# Recognizing a charged helical surface on DarP

The site on dual-action ribosomal maturation protein DarP poses a problem of mixed chemistry. Arginines, lysines and histidines lie among carboxylates and a few nonpolar side chains, and a binder must compensate for any water it strips from these polar groups. The binder here is a three-helix miniprotein of 82 residues.

Target sequence: MPKRPAENPEQSDDFVSKSQKKREMAERQELGTQLVNLTDSQLAKMPLDDELRDAVLLARKIRNKHEGYRRQLQFIGKLMRLRDIAPIEQALNNLKNAHQQQTSIFHEIETTRDKLLHEGDDALQEFIEEHPHADRQKLRQLIRLAEKQRAEQKPPVAARQLFVYLRELLG

Starting binder sequence: NEEKLKEVNELIALLEEAVEFAEQGGEEQLVDKAKKLLEIAEQYREELEEGNEDDIKNQAKILEEVGKEKIPMLRRYLGYDV

Here is the predicted structure of the unmutated complex.
């Protein structure tokens, strides 16, 4: 039974401003740019169909071909508008959240290392109380060696080893 | 300029150390970011050594902003200045 043409689903879009539609187009083009800029391992995990994945891969290959690259980005943006992008947005947000959490962990590790190196036995005792599984003798040895390497202007190997051990404990 | 060459050589050396340290730690994304910046810094060094005035100005603006923030961050990450 044919339906009336006036019930076209696009009639509901009469109330969306031109400014909002332009913003939505720019957001989809930005999502495409984000996909192109992912690492190979990140892109492999994205929920992309073959057409979109191939378009992104081509853009990555021609990145330094000014006009071709710009046209390919525009094509990716068009492909993004033809799809339900929610799975792609969720995957990109998950990557962003994981990056932000990893950045916070790095800052915590750096801050803890620096505190242990500058604040002596009080900081070490406080850290051990919060992390009972930590090896006190290993920490003390790394701290002493790091101080010696710094005083002798040697490469900071012990400070790097302390960072790695703290990452194991805090990560 | 000799001062700019010294600065970019310091950045390159720190980035090489950061790539090694991050690789040992399995920090795949940090390795990728550091390698990309290393390529840019190496290209800038080559242009400085060749005296390509127009290319130097374009890259110098980018690296000057990045270098001012990244050198201290890389030194802290690598355990210098601690």
């Amino acid at each position: 039974m044919p339906k009336r043409p006036a019930e076209n689903p696009e009639q509901s879009d009469d109330f969306v401003s031109k400014s909002q539609k332009k913003r939505e187009m720019a957001e989809r083009q930005e999502l495409g740019t984000q996909l192109v800029n992912l690492t190979d391992s990140q892109l492999a995990k994205m929920p992309l169909d073959d057409e979109l994945r191939d378009a992104v891969l081509l853009a990555r290959k021609i990145r330094n071909k000014h006009e071709g690259y710009r046209r390919q980005l525009q094509f990716i943006g068009k492909l993004m508008r033809l799809r339900d992008i929610a799975p792609i947005e969720q995957a990109l947000n998950n990557l962003k959240n994981a990056h932000q959490q990893q950045t916070s962990i790095f800052h915590e590790i750096e801050t803890t290392r620096d505190k242990l190196l500058h604040e002596g036995d009080d900081a070490l005792q406080e850290f051990i109380e919060e992390h009972p599984h930590a090896d006190r003798q290993k920490l003390r040895q790394l701290i002493r060696l790091a101080e010696k390497q710094r005083a002798e202007q040697k490469p900071p190997v012990a400070a790097r080893q302390l960072f790695v051990y703290l990452r194991e404990l805090l990560g | 300029n000799e001062e700019k060459l010294k600065e970019v050589n310091e950045l390159i050396a720190l980035l090489e150390e950061a790539v090694e340290f991050a690789e040992q730690g399995g920090e795949e994304q940090l390795v990728d970011k550091a390698k990309k910046l290393l390529e840019i810094a190496e290209q800038y060094r080559e242009e400085l050594e060749e005296g390509n005035e127009d290319d130097i100005k374009n890259q110098a603006k980018i690296l000057e902003e990045v270098g001012k923030e990244k050198i201290p961050m890389l030194r802290r990450y690598l355990g210098y200045d601690v």

All structures and binding changes described here are computational predictions, not experimental observations. Each candidate mutates the baseline, the best binder so far.

## The basic patches of the target

The Glu17Lys and Glu27His pair seems to hurt predicted binding severely. In the baseline, these binder glutamates form salt bridges with target Arg160 and Arg167, respectively, and Glu27 also meets target Gln102 and Phe106. The candidate cannot be placed reliably. Removing two acids that face arginines is a plausible cause, although their effects cannot be separated.

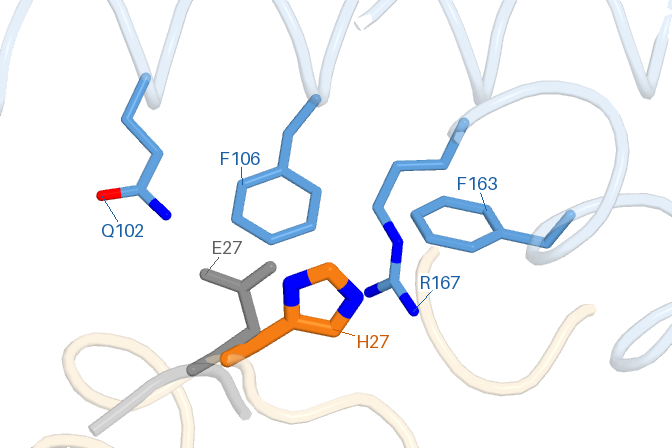
Glu27His is laid onto the baseline pose, with the old side chain gray, the new one orange, and target Gln102, Phe106, Phe163 and Arg167 blue. In every panel, a dashed line is a polar contact in that particular model; a bond that most other predictions lack is treated as absent in the text.

When introduced into this binder, Gln59Met has essentially no effect on predicted binding. The glutamine, in helix 3, has no lasting partner, whereas methionine rests against target Asn64. That contact apparently adds too little here, and the baseline stands.

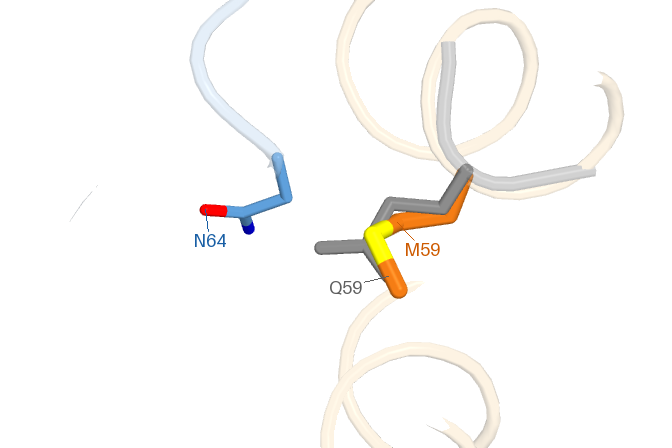
Gln59Met is shown beside target Asn64, with the old binder laid onto the new pose.

The Lys36Gly and Leu78Phe pair greatly weakens modelled binding. Binder Lys36, in helix 2, lies near the like charge of target Arg63, while binder Leu78, ending helix 3, touches target Arg160 and makes a backbone hydrogen bond to it. No dependable complex emerges. Glycine may destabilize its helix, or the ring may fit poorly.

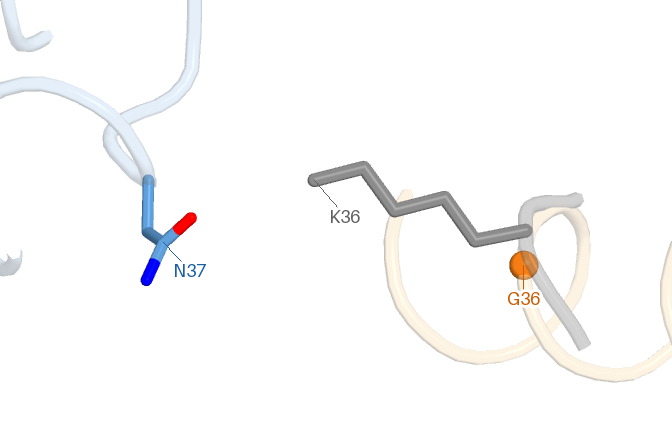
Lys36Gly is overlaid on the baseline pose near target Asn37.

Consider Arg76Lys with Gly79Trp, which is predicted to worsen binding sharply. Binder Arg76, in helix 3, lies against target Glu110 and pairs with target Asp114. Binder Gly79, in the following loop, only grazes target Arg113, Pro156 and Ala159. An indole may crowd that turn, but the candidate's placement is too uncertain to tell.

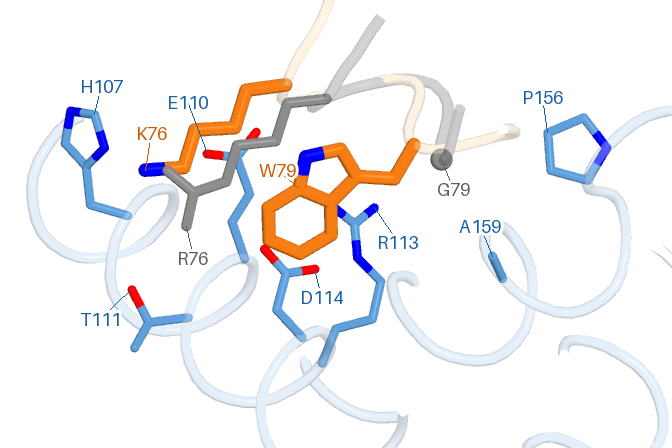
Arg76Lys and Gly79Trp are overlaid on the baseline pose near target Glu110, Arg113, Asp114, Pro156 and Ala159.

## The target's His99 region and the binder's tail

For Gln29Phe, the computed verdict is an improvement. The glutamine, early in helix 2, only brushes target Gln42 and His99. Phenylalanine settles against target His99 and Gln102, and binder Glu17 gains packing with target Arg160. The broad ring probably covers surface that the amide leaves open. This candidate becomes the baseline.

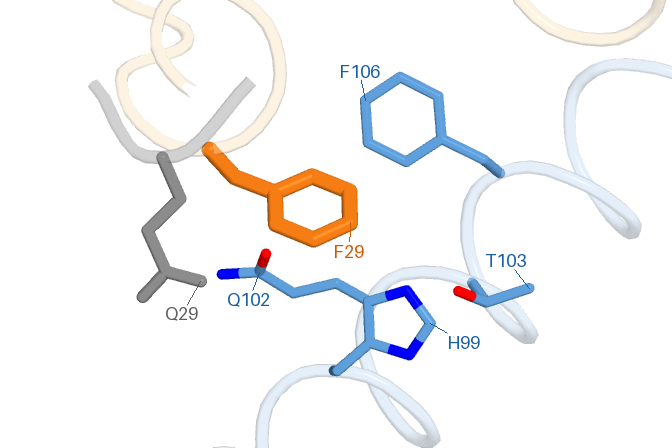
Gln29Phe is shown in the new pose, old binder superimposed, with target His99, Gln102, Thr103 and Phe106.

With Phe29Tyr and Val82Tyr, predicted affinity stays about level. Binder Tyr29 keeps a ring against target His99 and adds a hydrogen bond. The terminal tyrosine extends valine's contact with target Leu117 to Asp114, His118 and Arg150. Binder Glu17 and Tyr80 each lose a contact with target Arg160, perhaps offsetting these gains, and neither mutation is kept.

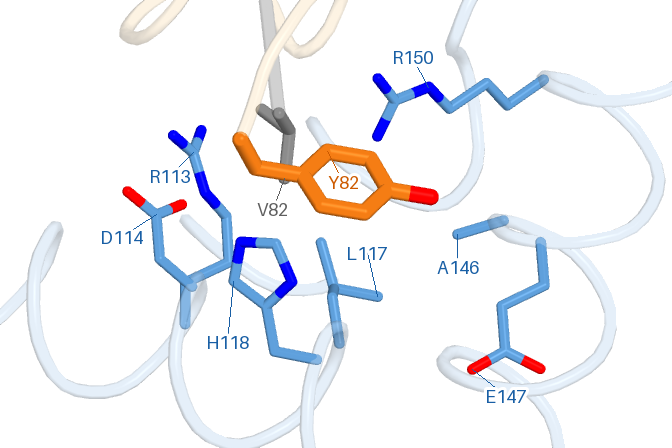
Val82Tyr is shown among target Asp114, Leu117, His118 and Arg150.

The Asp55Arg and Leu78Pro pair seems to hurt predicted binding badly. The first mutation reverses a helix 3 charge that pairs with target Lys65. The second constrains a backbone that hydrogen-bonds to target Arg160. Either could explain why no convincing bound arrangement is found.

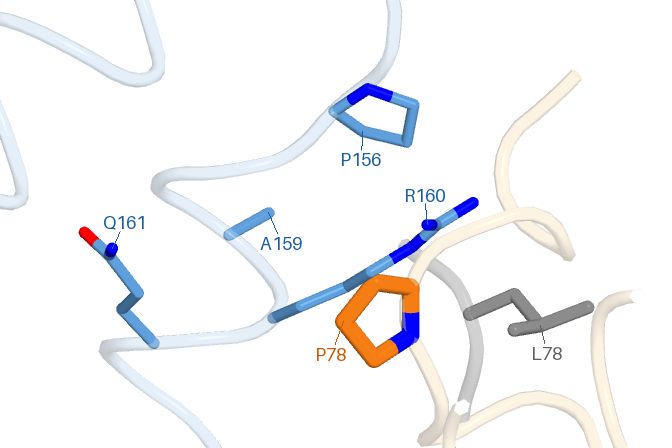
Leu78Pro is overlaid on the baseline pose near target Pro156, Ala159 and Arg160.

## Along the binder's second and third helices

When introduced together, Lys36Gln and Arg76Tyr improve predicted binding. Binder Lys36 sits near target Arg60 and Arg63. Glutamine removes that like charge, stays against target Thr39, and shifts a hydrogen bond from the backbone of target Val36 to that of Asn37. Binder Tyr76 retains contact with target Glu110 and Arg113 but forfeits arginine's salt bridges. Relief of repulsion is a reasonable, though unisolated, explanation. Both mutations enter the baseline.

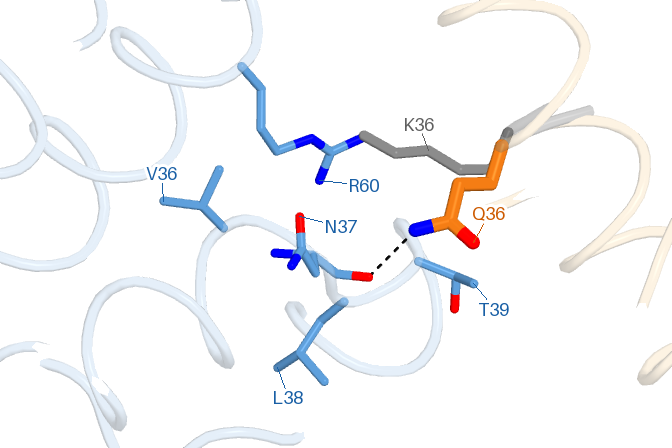
Lys36Gln is shown with target Val36, Asn37, Thr39 and Arg60.

The Asp55Asn and Tyr77Phe pair hurts modelled binding. Binder Asp55 touches target Lys65 and bonds to the backbone of target His66, whereas asparagine scarcely reaches that region. Binder Phe77 preserves tyrosine's packing with target Phe106 and Phe163. The contacts point toward the lost aspartate, although binder Phe29 also slips from target His99.

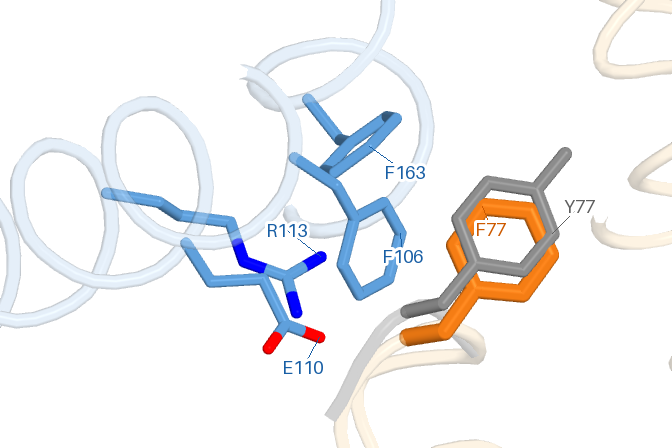
Tyr77Phe is shown with target Phe106, Glu110, Arg113 and Phe163.

Consider Gln43Asn with Leu78Met, which is expected to weaken binding greatly. From helix 2, binder Gln43 hydrogen-bonds to target Arg63 and the backbones of target Arg60 and Lys61. Asparagine, one methylene shorter, holds none of these bonds. Methionine keeps the backbone bond to target Arg160 but loses leucine's packing. Reach and shape may both contribute.

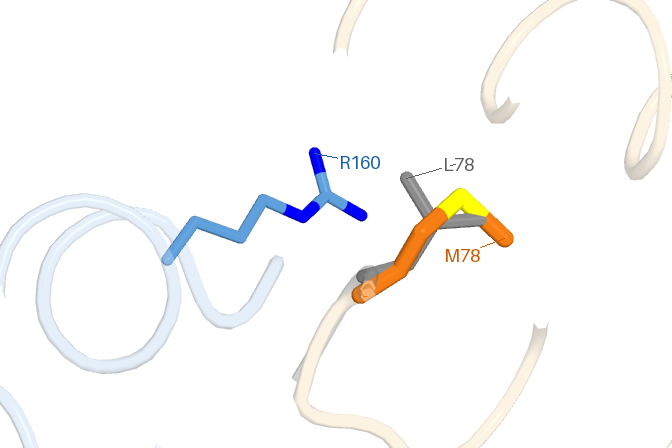
Leu78Met is shown beside target Arg160.

For Phe29Glu with Tyr77Phe, the prediction is a large setback. Binder Glu29 hydrogen-bonds to target His99 but gives up the ring's contact with target Gln102. Binder Phe77 keeps tyrosine's partners, while binder Tyr80 loses a hydrogen bond to target Arg160. Losing the ring at position 29 seems the likelier cause, though the missing hydroxyl may matter too.

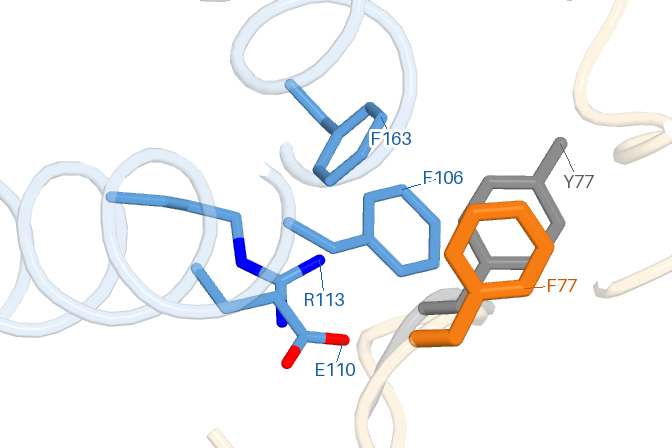
Tyr77Phe appears among target Phe106, Glu110, Arg113 and Phe163.

With Ile62Glu and Met73Arg, predicted affinity goes down. In helix 3, isoleucine lies against target Arg63 and methionine against target Phe106. Glutamate hardly engages the arginine, and binder Arg73 trades its packing for a salt bridge with target Glu110. Binder Phe29 and Gln36 also lose contacts. The new charge pair apparently fails to repay these losses.

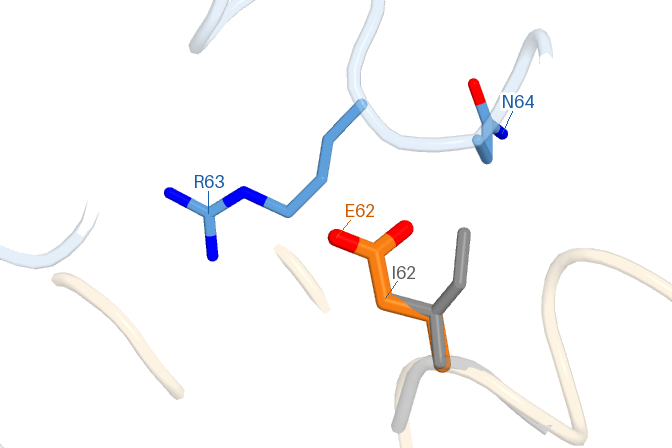
Ile62Glu is shown in the new pose, old binder superimposed, near target Arg63 and Asn64.

The Glu39Tyr and Asp55Leu pair seems to hurt computed binding. Binder Glu39, in helix 2, forms a salt bridge with target Arg60 despite lying near target Asp40, and binder Asp55 engages target Lys65 and His66. Neither replacement finds a lasting partner, which suggests that acids suit this basic stretch better.

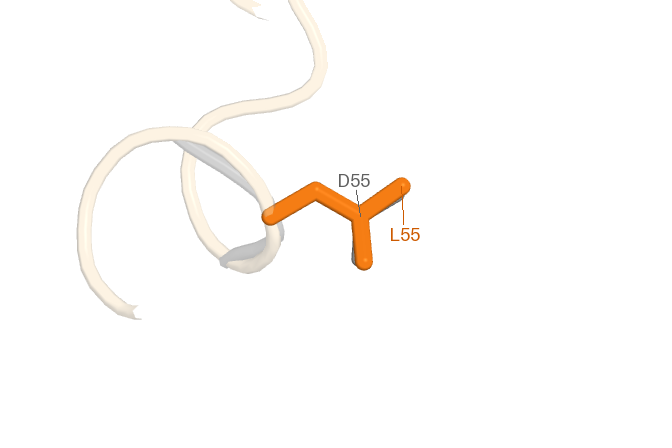
Asp55Leu is shown in the new pose, old binder superimposed, with no target residue near enough to draw.

When introduced alone, Asn58Glu severely impairs predicted binding. The asparagine, in helix 3, rests against target His66. Glutamate keeps that contact and adds target Asn64, so the contacts do not explain the loss. A basic neighborhood evidently does not guarantee that another acid will help.

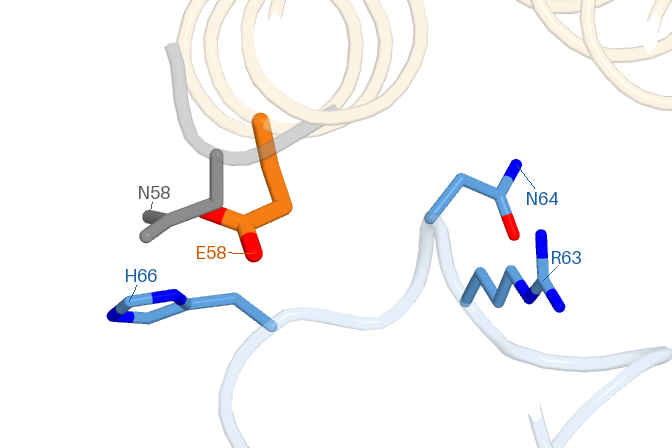
Asn58Glu is shown with target Arg63, Asn64 and His66.

The Gln59Met and Tyr76Arg pair helps modelled binding. Methionine extends glutamine's contact with target Asn64 to Arg63, and the restored arginine regains a salt bridge with target Glu110. Binder Glu39 and Gln43 also gain contacts with target Arg63. Both mutations are carried forward. Since Gln59Met alone is neutral in the starting binder, its value may depend on its surroundings, or the arginine may supply the gain.

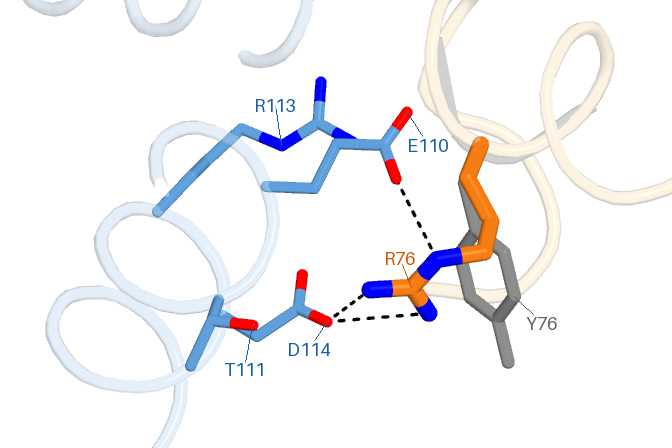
Tyr76Arg is shown with target Glu110, Thr111, Arg113 and Asp114.

## The binder's first two helices and its C-terminal end

Consider Gly25Asp with Lys33Ile, which is predicted to improve binding. The glycine, in helix 1, has no stable partner, whereas aspartate pairs with target Arg160 and touches target Val164. Binder Glu17 meanwhile loses its own bridge to that arginine. In helix 2, isoleucine largely gives up lysine's contacts with target Thr39 and His99. A better-placed acid may account for the gain, but neither mutation is tested alone. Both join the baseline.

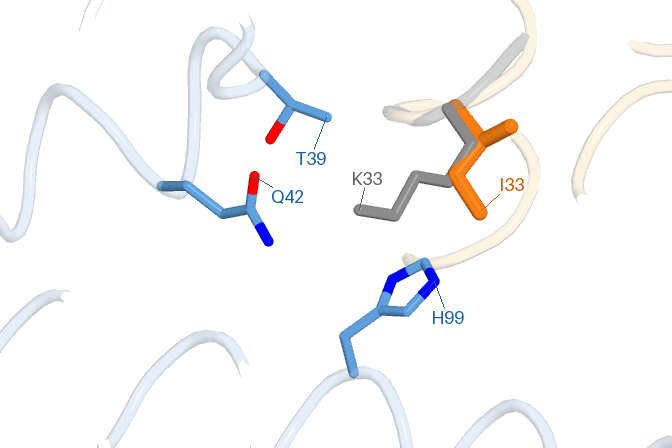
Lys33Ile is shown with target Thr39, Gln42 and His99.

For Glu47Trp with Leu78Asp, the computed result is a setback. Tryptophan, in helix 2, stays against target Asn64 and Lys65 but cannot replace glutamate's salt bridge to that lysine. Binder position 78 only skims target Pro156 and Arg160 with either side chain. The lost ion pair may be responsible, as may aspartate's low helix propensity.

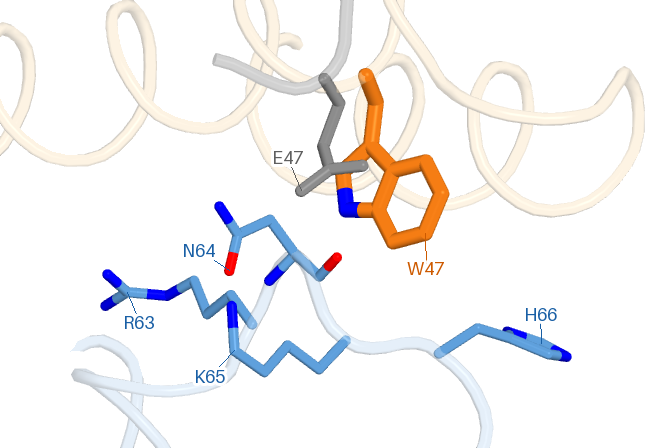
Glu47Trp is shown with target Arg63, Asn64, Lys65 and His66.

With Leu30Ala and Val82Ile, predicted affinity is little changed. Alanine in helix 2 still touches target Phe106, and the terminal isoleucine adds target Arg113 to valine's contact with target Leu117. Both positions keep their nonpolar character and their partners, which may explain the tolerance. The baseline stands.

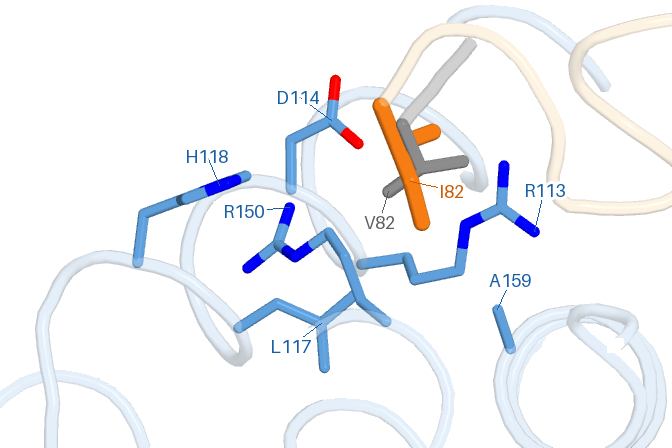
Val82Ile is shown with target Arg113, Asp114, Leu117 and Arg150.

## The interface as a whole

The best design carries Gly25Asp, Gln29Phe, Lys33Ile, Lys36Gln and Gln59Met, with binder position 76 back at arginine. It is predicted to bind far better than the starting binder, through a confidently modelled interface.

Final binder sequence: NEEKLKEVNELIALLEEAVEFAEQDGEEFLVDIAKQLLEIAEQYREELEEGNEDDIKNMAKILEEVGKEKIPMLRRYLGYDV

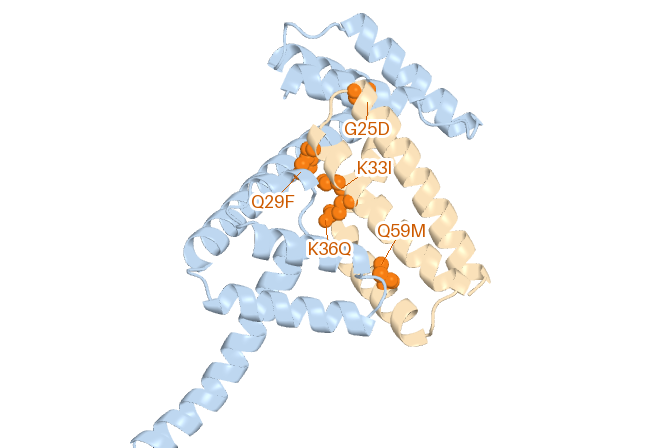
The final complex shows the target in pale blue and the binder in pale orange, with side chains that differ from the start as orange spheres.

The predictions favor acids placed to meet particular target bases: binder Asp25 with Arg160, Glu27 with Arg167, Glu39 with Arg60 and Arg63, and Glu47 and Asp55 with Lys65. Binder Arg76 answers the target's acidic Glu110 and Asp114. Neutral glutamines at binder positions 36 and 43 reach the target backbone.

They also favor an aromatic ring at binder position 29, against target His99, Gln102 and Phe106, and binder Tyr77 against target Phe163. Nonpolar side chains at binder positions 59 and 62 lie along target Arg63, while binder positions 30 and 82 appear more permissive.

The clearest thing to avoid is glutamate at binder position 58. Less certainly, because the mutations come in pairs, the predictions disfavor removing the binder's paired acids, shortening Gln43, replacing Leu78, enlarging Gly79, or putting charges at its packing positions 29, 62 and 73.